The target is a repeat protein of the TIGR03847 family, from Actinomycetes.

Target sequence: MTVVEFDPPERFILGTVGPAGQRTFFLQASDATRRVQVSLEKLHAQVLAERIGELLDQVAGLETTVAAAAEAADNAPLDTPIAEDFRVQALALSWDGERHVVLIEAHDHDPDEIDEGEATPELNSLRVSLGPAPARAFARRCETVVRAGRPACPFCGGAIDADGHICPRANGYKR

Starting binder: NKKGEEIKIPGYLYLLRLKRDKKGKRYLDIYFPEFRIYKKNGKIIGIEILEEKTEERYIDENDDQ

Predicted structure:
């Protein structure tokens, strides 16, 4: 089993590769000497951002205001070259109250299905520790990246492609 | 301390797992318990799990990526 830990990283961001409608999502964690890149589902990133916000509201309260998160923001693109170290199967989120940090874990396996002492094939994990302001900034970056996909049609909720959109509700068949 | 015992923090508070159902459709299995943080003199002294909750959110294969 390989575990790479950043405590803290210099960068930890979500980004994408590919055009709208066909994007692949990546998390990149890096410092001066190392970079780990993992691919994940859009829904992984969306739910992670929601849960980070909920956790921080309880453990850090108003001290992680919009202004503090904005100062920690990282709006730069993914570092190149982009290469998948592993594909995320599970994300875990926890809080270390002693160190006052959020712990984000990415695994290519289900961490609950590994018995202690059981020999397992090459499994990969990424662990990232962030203070509350960087964690909220990361979550806001995730929200922005998720929203950057194709816009939804206001009438039917279907995606609007670059080629346009044939809306069922805008069709001439209504009475 | 509502039950007279010290509440221990689980290994993680949230777990998001990618799974497939019987029909092969992918979904995210989300563990998101309700919890309460106990503080004394500004220090966190415990976390109580109030209700264990899970949620399944399906991946819409037609959704914009």
């Amino acid at each position: 089993m390989t575990v790479v830990e950043f405590d803290p990283p210099e960068r930890f961001i979500l980004g994408t590769v590919g055009p709208a409608g066909q994007r692949t999502f990546f998390l990149q964690a890096s410092d001066a000497t190392r970079r780990v890149q993992v691919s994940l589902e859009k829904l992984h990133a969306q739910v992670l951002a929601e849960r980070i916000g909920e956790l921080l509201d309880q453990v850090a309260g108003l001290e992680t205001t919009v202004a503090a998160a904005a100062e920690a923001a990282d709006n730069a693109p993914l570092d190149t070259p982009i290469a998948e170290d592993f594909r995320v199967q599970a994300l875990a989120l926890s809080w270390d109250g002693e160190r006052h940090v959020v712990l984000i874990e990415a695994h290519d396996h289900d961490p609950d299905e590994i018995d202690e002492g059981e020999a397992t094939p090459e499994l990969n994990s990424l662990r990232v520790s962030l203070g509350p302001a960087p964690a909220r900034a990361f979550a806001r970056r995730c929200e922005t990246v998720v929203r950057a996909g194709r816009p939804a049609c206001p009438f039917c909720g279907g995606a609007i492609d670059a080629d346009g959109h044939i809306c069922p509700r805008a069709n001439g068949y209504k009475r | 301390n509502k039950k007279g015992e010290e509440i221990k923090i689980p290994g993680y508070l949230y777990l998001l797992r990618l799974k497939r159902d019987k029909k092969g459709k992918r979904y995210l299995d989300i563990y998101f318990p309700e919890f309460r943080i106990y503080k004394k003199n500004g220090k966190i002294i415990g976390i109580e799990i109030l209700e264990e909750k899970t949620e399944e959110r399906y991946i819409d294969e037609n959704d914009d990526q």

All structures and binding effects described here are computed predictions, not measurements.

## Design 1: L13K

Swapping the binder's L13 for lysine makes no appreciable difference to the ranking, so the starting design remains the current lead. The leucine, in the first strand, shares a backbone hydrogen bond with target L93. Lysine gives that up and rests against target S94, while the binder's Y12 loses its contact with target A92 and its hydrogen bond to D112. These losses appear tolerable.

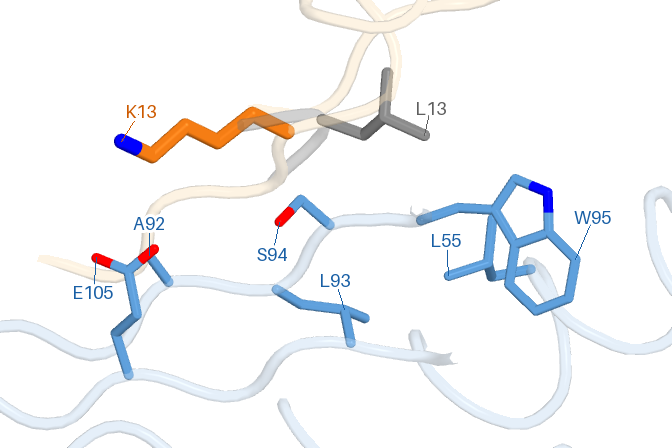
L13K near target A92, L93 and S94, with the old side chain in gray, the new in orange and target residues in blue. Only one of the repeated predictions is pictured each time, with dashes for its possible hydrogen bonds; the text goes by what most predictions agree on, which may be fewer bonds.

## Design 2: L13F and L16Y

Together, L13F and L16Y bring a large predicted loss. Binder L16 lies against target V47, L48 and L91, a hydrophobic patch where helix meets strand. Tyrosine keeps those neighbors and reaches target H44 and R51, but binder L18 loses touch with H44 and Y12 loosens as before. F13 trades its backbone bond to target L93 for simple contact. Crowding by the tyrosine is plausible, though the swaps cannot be separated.

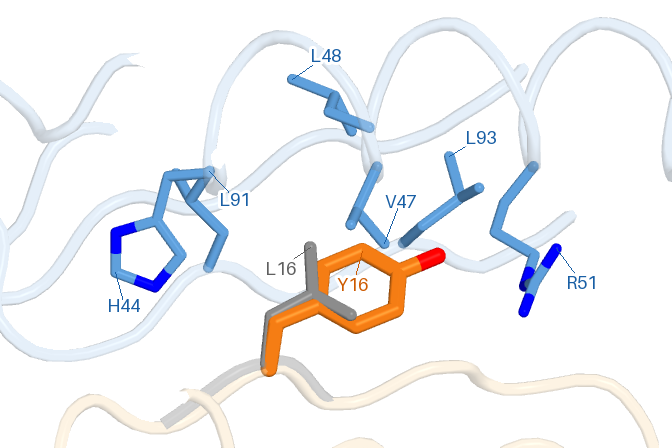
L16Y among target H44, V47, L48, R51 and L91.

## Design 3: N1P and Q65N

With N1P and Q65N the binder ranks better, and this becomes the current lead. Position 1 makes no lasting target contact in either form. At the other end, the shorter asparagine preserves the main-chain hydrogen bond to target R23, adds a side-chain bond to that residue's backbone, and touches target F25. Binder D64 meanwhile loses its bond to the backbone of target R150. A better-seated tail could explain the gain, but the proline may contribute.

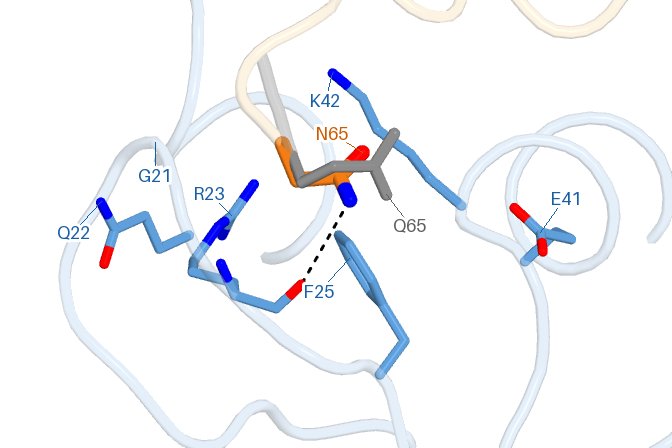
Q65N beside target G21, R23 and F25.

## Design 4: R17W and F35Y

The pair R17W and F35Y is expected to hurt and is dropped. Tryptophan replaces the salt bridge from binder R17 to target D110 with a hydrogen bond, and also touches target A90. In the second strand, Y35 hydrogen-bonds to target Q58 but leaves L55, and binder I37 moves from target V59 to Q58. Either the lost charge pairing or the reduced hydrophobic contact could be responsible.

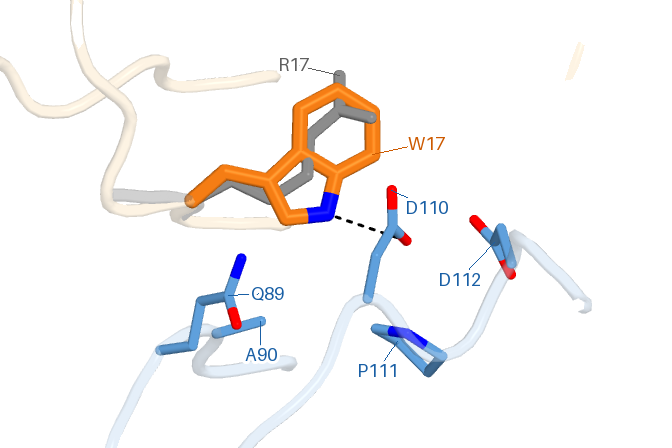
R17W with target A90, D110 and D112.

## Design 5: L13K and R17K

Combining L13K with R17K makes the design less likely to bind, by the model. K17 retains the salt bridge to target D110 and extends to D112, while K13 again forfeits the backbone bond to target L93. Binder Y12 and L15 come away from target D112 and P111, respectively. Since L13K alone was neutral in the starting design, suspicion falls on R17K or the combination: positive charge at 17 may not be enough.

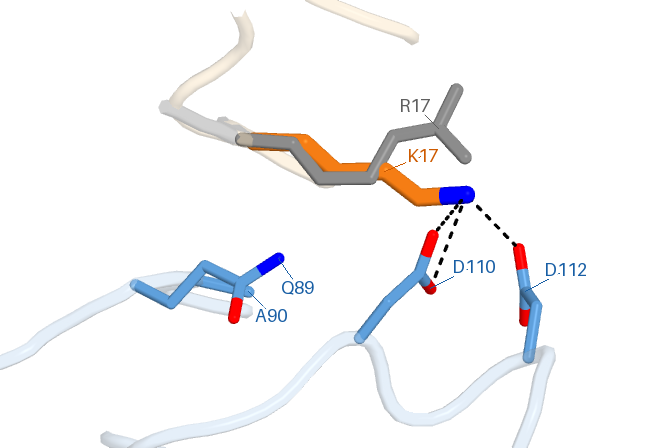
R17K near target D110 and D112.

## Design 6: L28T

L28T on its own ranks far worse. From the second strand, the leucine covers L43, H44 and V47 on the target helix. Threonine hydrogen-bonds to H44 but reaches neither aliphatic neighbor, and the binder's first strand loses contacts with target P111 and D112. The likely lesson is that a small polar side chain cannot replace hydrophobic coverage here, even when it finds a bonding partner.

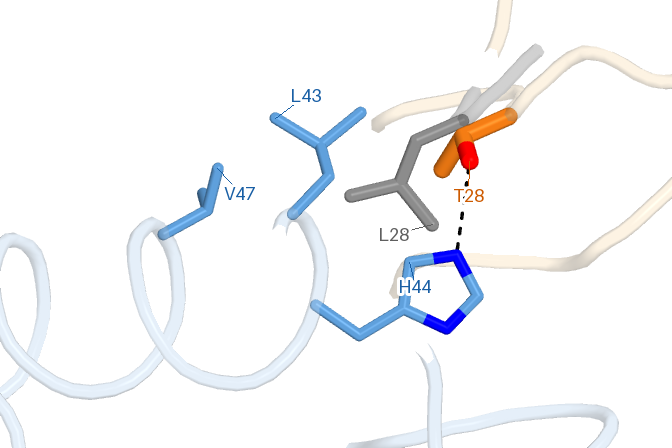
L28T facing target L43, H44 and V47.

## Design 7: L18Y

L18Y leaves the prediction essentially unchanged, and the swap is not kept. Like leucine, the tyrosine lies against target E41 and H44 and maintains the backbone hydrogen bonding to Q89. This end of the first strand apparently has room for a ring without disturbing the strand pairing.

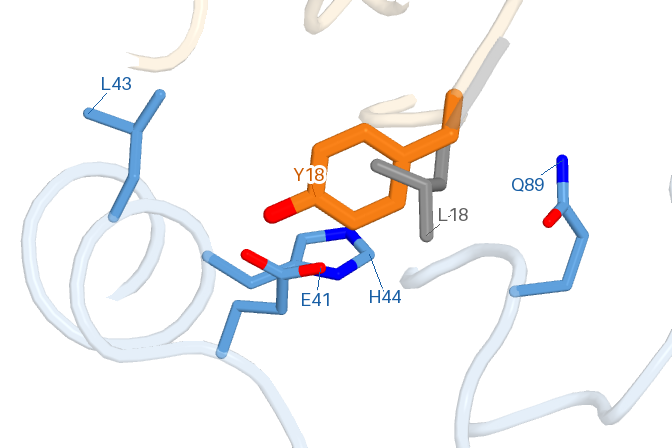
L18Y alongside target E41, H44 and Q89.

## Design 8: K23D and I44V

K23D with I44V gives a predicted gain, and both pass into the current lead. In the third strand, I44 touches target W95 and G97; the smaller valine touches W95 and V59, a more hydrophobic pairing, although binder F35 loses target L55. Binder position 23 sits in a loop with no persistent target contact. The valine offers the more visible explanation, but an indirect effect of the charge reversal remains possible.

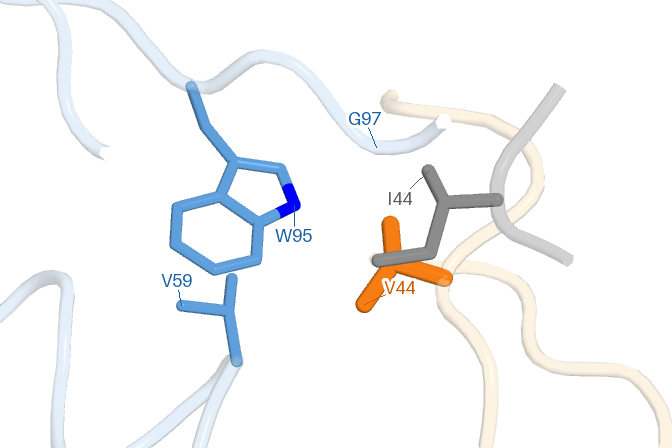
I44V with target V59, W95 and G97.

## Design 9: E34R

E34R leaves the ranking about where it was, and the current lead stands. Neither side chain engages the target steadily from this second-strand position, which probably explains why reversing the charge matters so little. A new contact between binder K43 and target G97 brings no evident benefit.

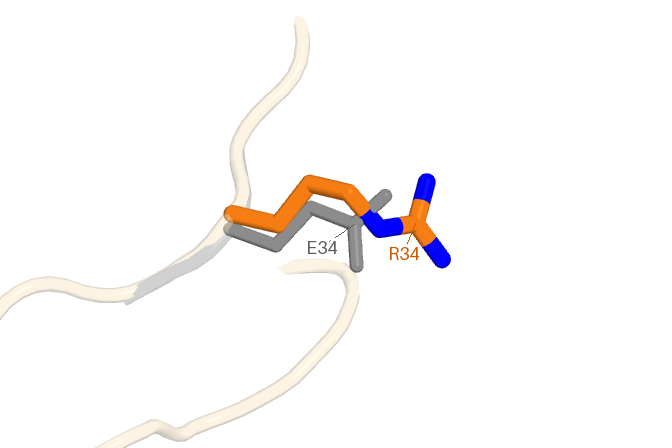
E34R, with no target residue near enough to draw.

## Design 10: E6I and N65Q

Introducing E6I and N65Q is expected neither to help nor to hurt. Loop position 6 stays out of the interface. In the current lead, N65 now rests on target G21; glutamine returns to target R23, and binder D64 gains hydrogen bonds to target G21 and K42. The tail seems to have several comparable arrangements, which cautions against crediting asparagine alone for design 3.

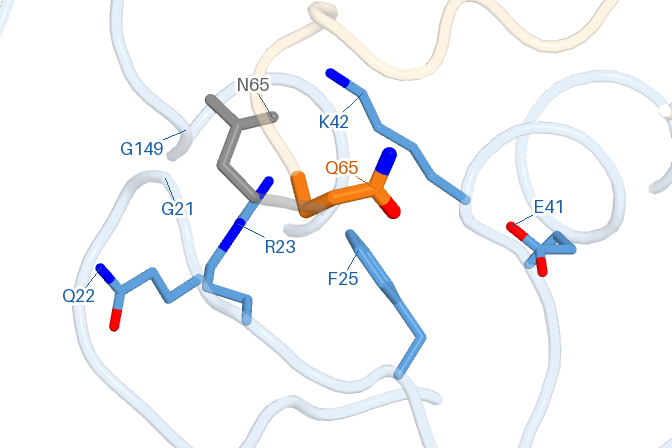
N65Q near target G21, R23 and K42.

## Design 11: K39Y and N65Y

By the model, K39Y plus N65Y is far less likely to bind. Binder K39 only grazes target Q58 and V59, whereas tyrosine hydrogen-bonds to the Q58 backbone. Y65 stays against target G21 and adds main-chain bonds to G21 and R23. These added contacts do not explain the loss, and neither swap can be singled out.

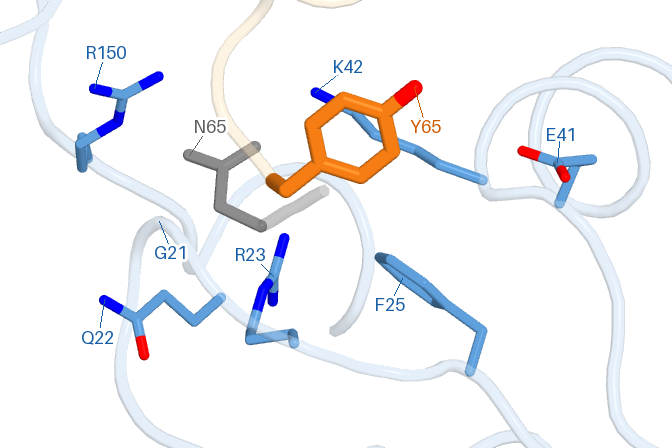
N65Y beside target G21, Q22 and R23.

## Design 12: P33L

P33L is expected to help, and it joins the current lead. Neither residue at 33 holds a contact with the target, yet the binder shifts its pose. Binder I9 now meets target G97 and E98, and Y12 leaves target D112 to lie against L55, while L13 gives up its backbone bond to target L93. Proline lacks an amide hydrogen and fits poorly in many strands, so replacing it may let the second strand relax and reseat the sheet.

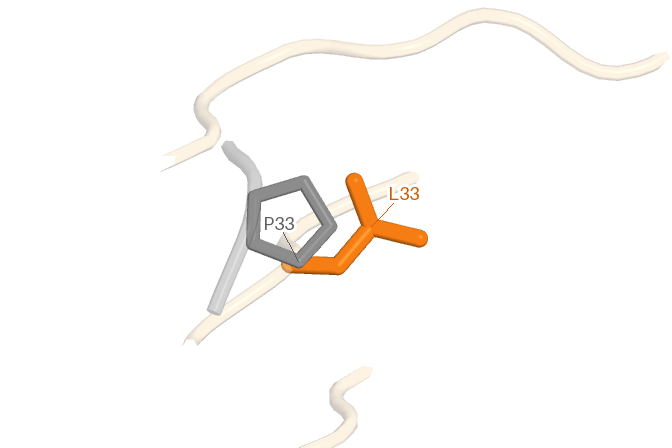
P33L, with the old binder laid onto the new pose and no target residue close enough to show.

## Design 13: L13A and D64N

The design carrying L13A and D64N ranks about level with the current lead. Position 13 now merely brushes target L93 and S94, whether leucine or alanine. N64 keeps the aspartate's contact with target G21 and its backbone bond to Q22. Neither the bulk at 13 nor the charge at 64 looks important in this pose.

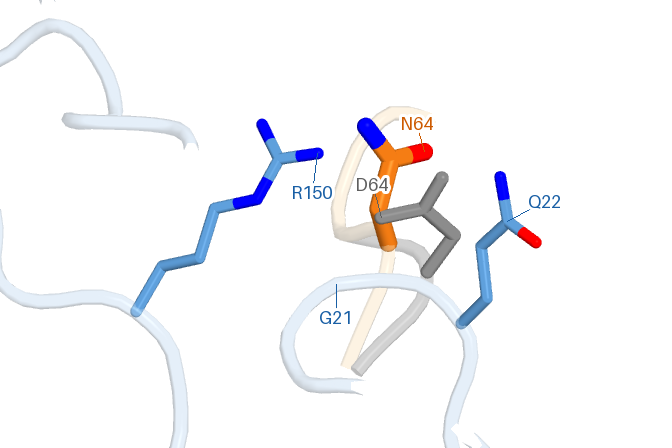
D64N with target G21, Q22 and R150.

## Design 14: R57E

R57E produces no clear predicted change. The third-strand arginine lies across target L43 and V47 and forms a salt bridge with E50, but it also sits near the target's positive R51. Glutamate retains only the L43 contact. Losing an attraction while relieving a repulsion may roughly cancel out on this mixed-charge surface.

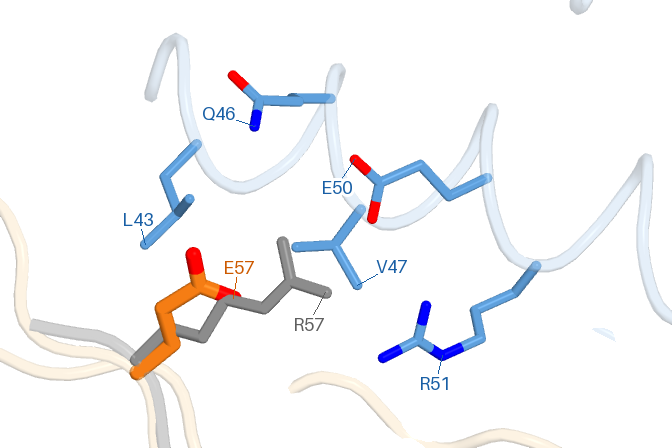
R57E opposite target L43, V47, E50 and R51.

## Design 15: Y14R and N65D

Y14R and N65D add up to a predicted loss. R14 keeps the tyrosine's contacts with target R51 and L93, including the backbone pairing, but binder L16 loses its packing against target L91. D65 forms salt bridges with target R23 and K42, which look favorable. Placing a positive side chain beside R51 is therefore the likelier cost, although neither swap is tested alone.

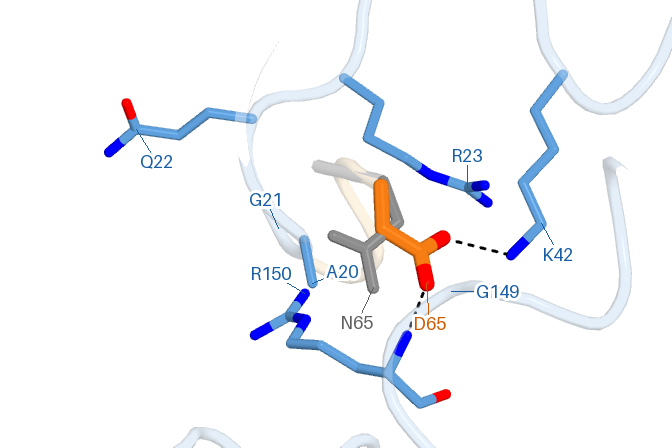
N65D among target G21, R23 and K42.

## Design 16: D60N and N65Q

D60N and N65Q together are neutral in the prediction and are not adopted. Loop residue 60 has no stable target partner before or after. Q65 stays against target R23 and adds a main-chain bond to it, while binder D64 switches its backbone bond from target Q22 to K42. Again the tail appears to exchange one workable arrangement for another.

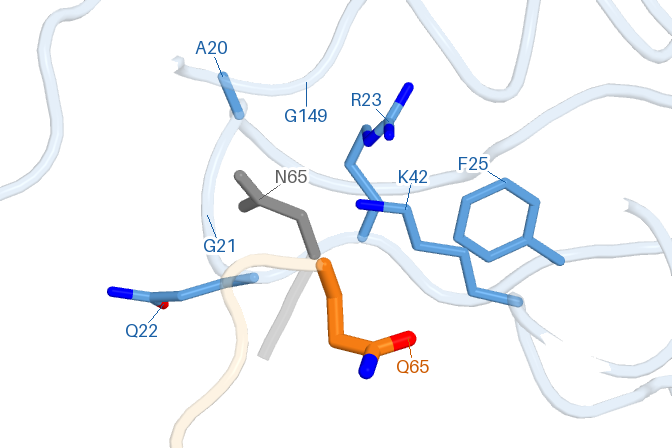
N65Q next to target Q22, R23 and K42.

## Design 17: Y12M and I30M

With Y12M and I30M, the ranking is much the same. Binder Y12 contacts target L55, Q58, V59 and W95; methionine keeps L55, Q58 and the backbone bond to W95. M30 touches target V47 just as isoleucine does. New contacts from binder Y14 to target L55 and from binder E34 to target Q58 may offset the smaller footprint at 12.

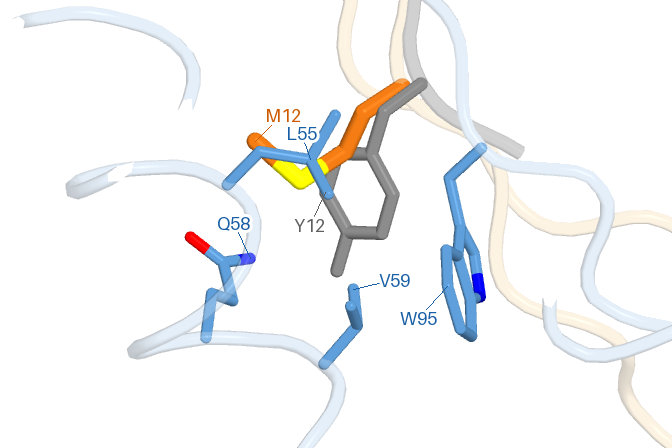
Y12M beside target L55, Q58, V59 and W95.

## The resulting binder

The best design overall is design 12, which carries N1P, K23D, P33L, I44V and Q65N and ranks far better than the start.

Its sequence: PKKGEEIKIPGYLYLLRLKRDKDGKRYLDIYFLEFRIYKKNGKVIGIEILEEKTEERYIDENDDN

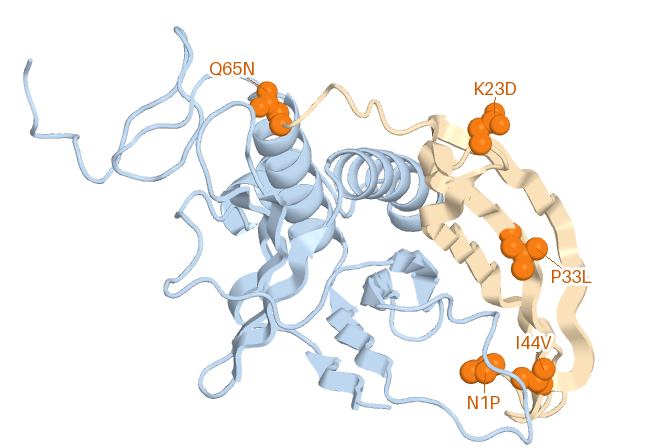
The final complex, with the target in pale blue, the binder in pale orange and side chains that differ from the start as orange spheres.

## What this target wants

The predictions favor a binder strand whose backbone, at positions 12, 14, 16 and 18, pairs with target W95, L93, L91 and Q89, while hydrophobic side chains cover the adjacent helix. The clearest case is binder L28 over target L43, H44 and V47, where threonine brings a large predicted loss. Leucine at 16, tyrosine at 14 beside target R51, and arginine at 17 facing target D110 also look worth keeping, although that evidence comes from paired swaps.

There is more latitude elsewhere in the binder. Position 18 accepts tyrosine, 12 and 30 accept methionine together, and 34 and 57 take either charge. The favored design has valine at 44 against target V59 and W95, and leucine in place of proline at 33, a reminder that strand residues outside the interface can matter. At 65, near target R23, either asparagine or glutamine serves.

The predictions argue against a small polar residue at 28 and, less certainly, against bulky rings at 16, 17, 39 or 65 and a positive charge at 14. Several poorer designs gain hydrogen bonds or salt bridges, so preserving the hydrophobic fit appears a safer guide than adding polar contacts.